A proline at the tip of a long β-hairpin arm was the most distinctive residue of this site on a bacterial HU family DNA-binding protein. The starting design, an 80-residue minibinder, met both the arm and the body of the target. A structure prediction model produced all structures and binding outcomes described here; none was measured.

Target sequence: MQKTDLIKQVAKAAEMSQADAAKAVNALIEVVTEALKNGEKVTITGFGTFEVRESAARTGTNPRTKEKITIAARKRPTFSPGSQLRDAVSGKSE

Starting binder: EEYSVAIEFRVNGTEEEYVARAESPEELKKEFEEMAKEVMEEIRGGDGDFEIEFDFDADDPKAMIELMFEMILIFISLLQ

Each mutant was made from, and compared with, the best design so far, called the incumbent.

## Mutant 1

D57->K + L79->I left predicted affinity essentially unchanged. On binder strand 3, D57 had formed salt bridges with target R74 and R76; lysine instead lay against R74, with like charges close together. On binder helix 2, I79 covered target A88 and V89 as leucine had. The salt bridges appeared dispensable, and the starting design remained the incumbent.

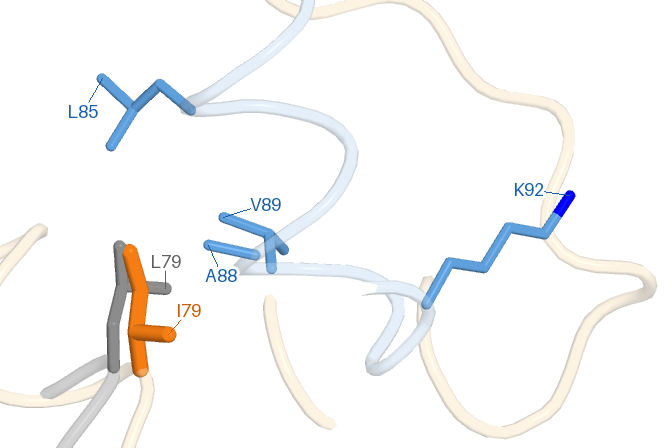
L79->I beside target L85, A88, V89 and K92, with the old side chain gray, the new one orange and target residues blue. These views use one predicted model apiece and draw its polar contacts as dashes; only those that persist from model to model count as bonds in the text.

## Mutant 2

E31->D + S77->I was disfavored by the calculation. E31, on binder helix 1, had hydrogen-bonded to target N62 and paired with R64, while S77, on helix 2, had bonded to the backbone of target M1. The mutant could not be placed reliably, so its contacts were unknown, although an isoleucine side chain cannot make serine's hydrogen bond.

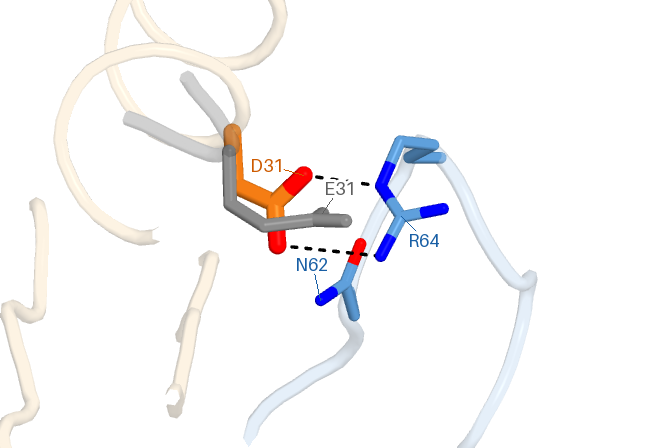
E31->D with target N62 and R64.

## Mutant 3

With K62->F + E66->L, the calculation showed no clear preference. On binder helix 2, position 62 exchanged a salt bridge to target E30 for contact with T33 and K37, perhaps an even trade. Position 66 only grazed the target before and after. Neither mutation was kept.

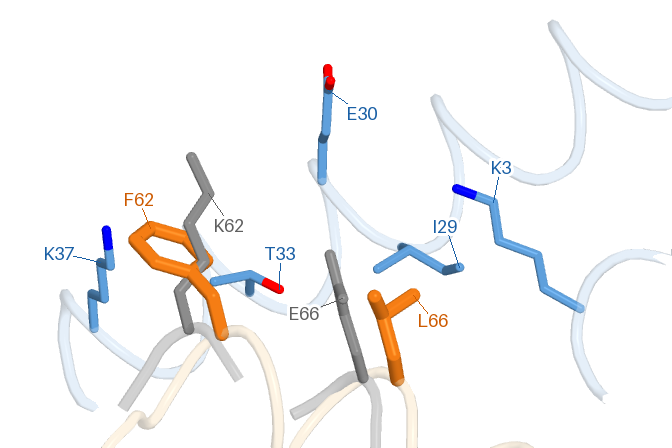
K62->F + E66->L near target K3, I29, E30, T33 and K37.

## Mutant 4

E17->V + P61->E was predicted to improve binding and became the incumbent. On binder strand 2, V17 gave up glutamate's salt bridge to target R58 but kept the contact with G60 and the backbone hydrogen bond to T61. Valine's preference for strands may have steadied this pairing with the arm. On helix 2, E61 reached target K37, whereas proline had made no lasting contact. Either mutation could have contributed.

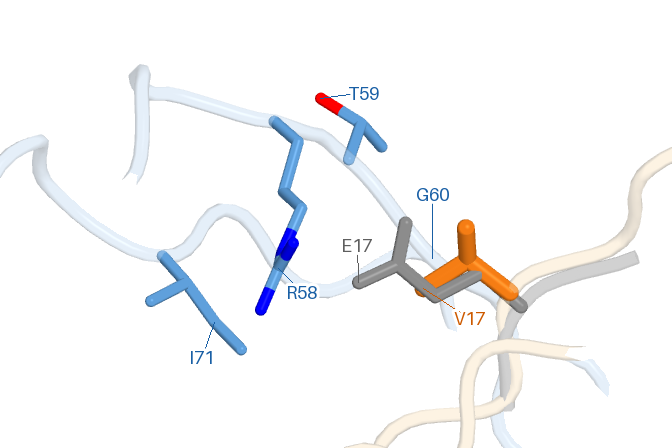
E17->V with target R58, T59, G60 and I71.

## Mutant 5

Predicted affinity decreased with E8->A + I76->Q. Alanine removed the salt bridge from binder strand 1 to target R58. On helix 2, I76 had rested against target F47, but glutamine only brushed F47 and L85. The lost charge pair and the polar amide on a hydrophobic patch were both plausible causes.

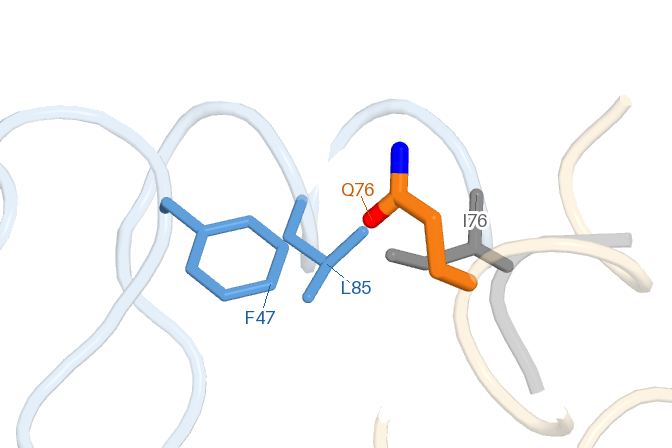
I76->Q beside target F47 and L85.

## Mutant 6

E31->D + F50->L was level with the incumbent by the score and was not retained. D31 kept the salt bridge to target R64 but lost the hydrogen bond to N62. Binder F50, in a loop, had covered target R86, V89 and S90; leucine met P81 instead. Tolerance of D31 here suggested, without proving it, that S77->I had been the liability in mutant 2.

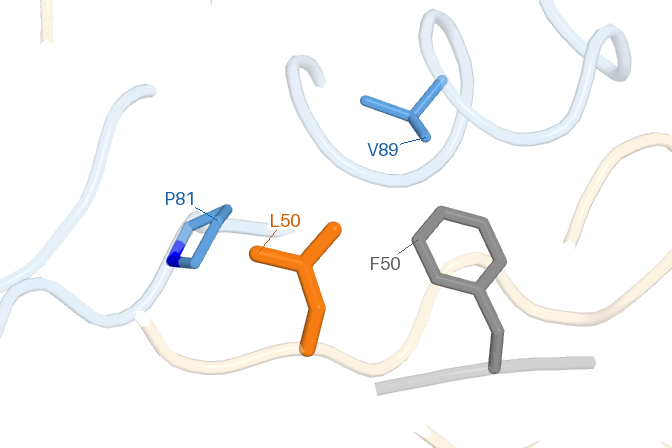
F50->L near target P81 and V89, with the old binder laid onto the new pose.

## Mutant 7

R44->W + I72->E was predicted to impair binding severely. R44, on binder helix 1, had hydrogen-bonded to the backbone of target V89, and I72, on helix 2, had sat against target F50 and F79. No dependable arrangement emerged for the mutant. Burying a carboxylate among aromatic rings was probably costly, though the tryptophan could also have interfered.

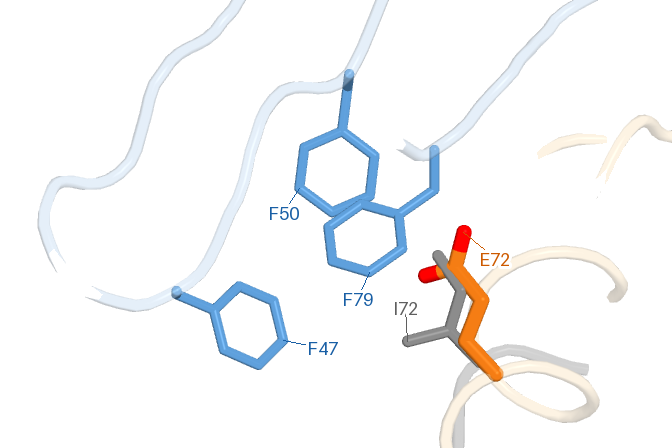
I72->E with target F47, F50 and F79.

## Mutant 8

M40->L + E61->P made little difference to predicted binding, and the incumbent stood. L40, on binder helix 1, touched target V89 where methionine had made no stable contact, while restoring proline lost the contact with target K37. Either these effects cancelled, or E61 had contributed little to mutant 4.

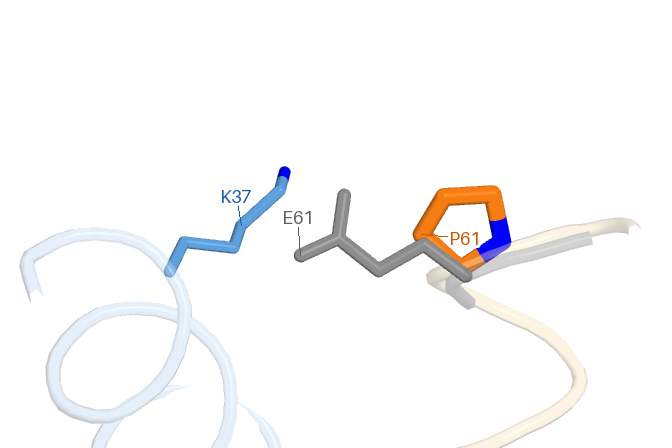
E61->P beside target K37.

## Mutant 9

A58->L + F69->W was inferior by the score. On binder helix 2, W69 met the same target residues as phenylalanine: I29, V32 and F50. Loop position 58 shifted its glancing contact from target R74 to P77, and binder E61 lost target K37. The contacts gave no clear explanation, though either larger side chain might have fitted poorly.

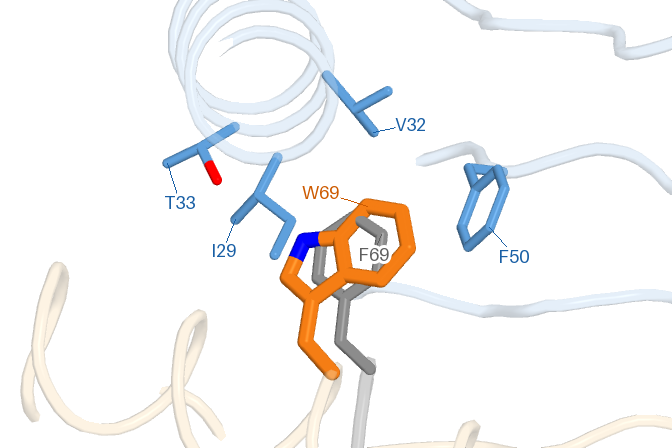
F69->W among target I29, V32, T33 and F50.

## Mutant 10

V17->S + F56->Y was neither favored nor disfavored, and was set aside. S17 kept the backbone bond to target T61 but lost contact with G60. On binder strand 3, Y56 lost phenylalanine's backbone bond and packing with target P77 and merely skimmed R74. The contacts did not explain this tolerance, but valine seemed inessential at position 17.

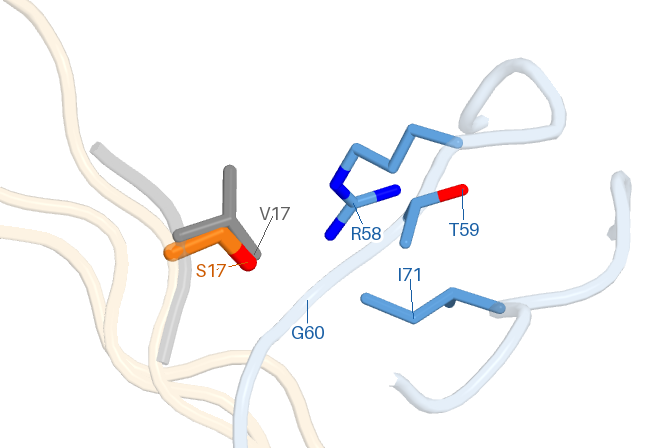
V17->S with target R58, T59, G60 and I71.

## Mutant 11

The calculation disfavored F54->I + A58->Y. On binder strand 3, I54 preserved the backbone bond to target F79 but lost the ring's contacts with F79 and P81. Y58, like alanine, hardly reached target R74. The missing ring was a reasonable explanation, although a bulky residue at position 58 had also accompanied the decline in mutant 9.

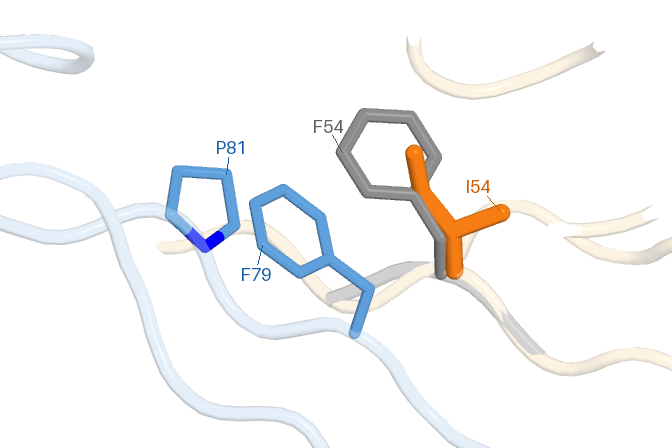
F54->I beside target F79 and P81.

## Mutant 12

Predicted affinity increased with D55->E + I65->L, and both mutations were carried forward. On binder strand 3, the longer E55 kept the salt bridge to target R58, added a hydrogen bond to target S55 and lay along R76 and T78. On helix 2, isoleucine had touched target T33, whereas leucine also reached K37 and P77. Better reach at either position may have helped.

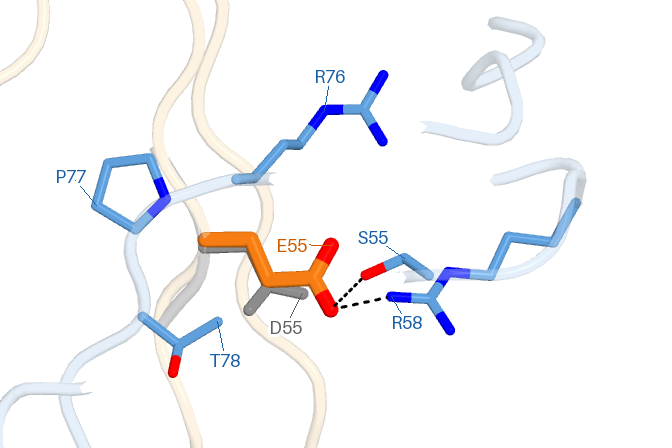
D55->E with target S55, R58, R76, P77 and T78.

## Mutant 13

I52->L + M64->A was far superior by the score and became the incumbent. Position 52, on binder strand 3, still met target P81, and position 64, on helix 2, still met target P77. Nearby, binder F50 gained a hydrogen bond to target R86, binder E53 reached target T78 and binder M68 reached target P77, while some other contacts lapsed. The reshaped and trimmed side chains may have let the binder settle differently, but the contacts did not explain so large a gain.

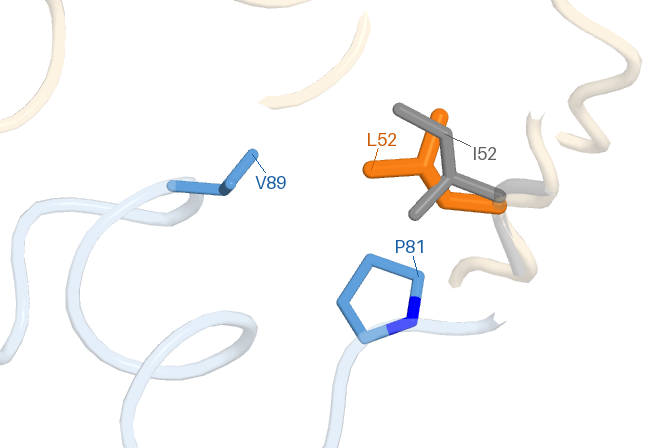
I52->L near target P81 and V89.

## Mutant 14

F54->Y + E55->D sharply decreased predicted affinity. Both strand 3 residues kept their contacts, and D55 even added a hydrogen bond to target T78, though binder L73 and S77 lost packing against target K3 and M1, respectively. Tyrosine's hydroxyl may have been poorly accommodated beside target F79 and P81, or shortening residue 55 may have undone an earlier benefit.

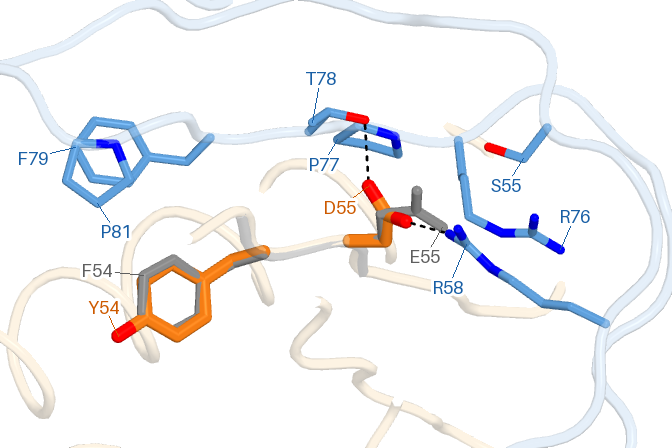
F54->Y + E55->D with target S55, R58, R76, T78, F79 and P81.

## Mutant 15

E38->D + F69->K was strongly disfavored by the calculation. Position 38, on binder helix 1, stayed at the fringe of target P63. K69 formed a salt bridge with target E30 and touched I29 and T33, but abandoned V32 and F50. The new charge pair probably could not replace a ring on this hydrophobic surface, although the lysine was not tested alone.

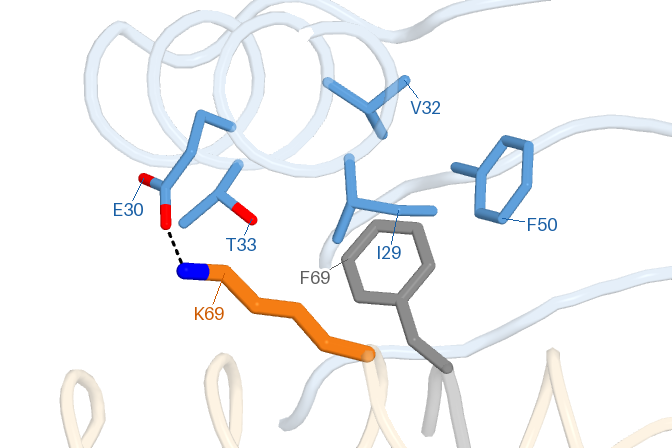
F69->K among target I29, E30, V32, T33 and F50.

## Mutant 16

A36->M + E53->S was favored by the calculation and was adopted. On binder strand 3, E53 had paired with target R53, touched T78 and hydrogen-bonded to S80; serine simply rested against S80. Binder E55 regained its bond to target S55, and binder I43 reached target S90. Position 36, on helix 1, had no consistent target contact in either form. Methionine might have supported the binder's fold, or serine might have eased crowding, but the contacts left this unresolved.

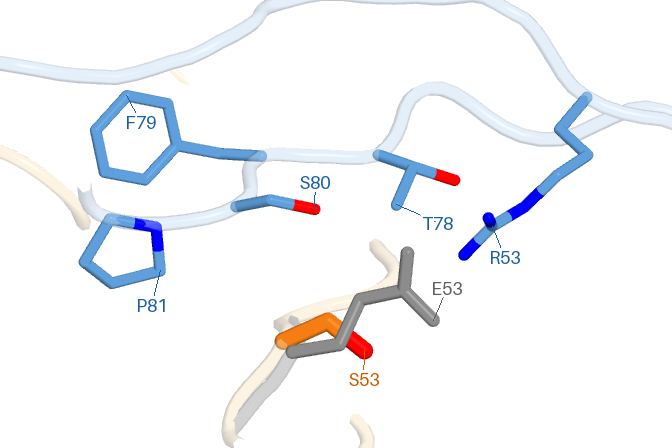
E53->S with target R53, T78, F79, S80 and P81.

## The final design and the target's preferences

Mutant 16 was the best overall, with predicted binding far better than at the start. It carried E17->V + A36->M + I52->L + E53->S + D55->E + P61->E + M64->A + I65->L.

Final binder: EEYSVAIEFRVNGTEEVYVARAESPEELKKEFEEMMKEVMEEIRGGDGDFELSFEFDADDEKAALELMFEMILIFISLLQ

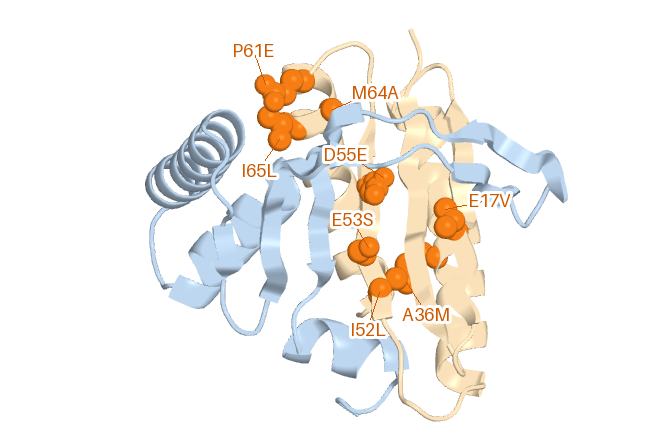
The final complex, with the target pale blue, the binder pale orange and side chains that differ from the start as orange spheres.

The predictions favored a binder that combined backbone pairing with a hydrophobic face. Binder V17 and V19 paired with target T61 on the arm, while binder F54 and F56 paired with target F79 and P77. On helix 2, F69, I72 and I76 covered the patch formed by target I29, V32, F47, F50 and F79. Acidic binder residues E8, E31 and E55 met the arm's arginines.

Because mutations came in pairs, individual preferences remained inferences. The calculation favored designs with phenylalanine at binder positions 54 and 69, isoleucine at 72 and 76, leucine at 52 and 65, glutamate at 55, and small residues at 53 and 64. Positions 57, 62, 66 and 79 tolerated the changes tried. The predictions argued against polar or charged groups on the hydrophobic face, altered rings at 54 and 69, and possibly bulk at 58 or 77. Overall, well-fitted nonpolar contacts appeared to matter more than preserving every salt bridge.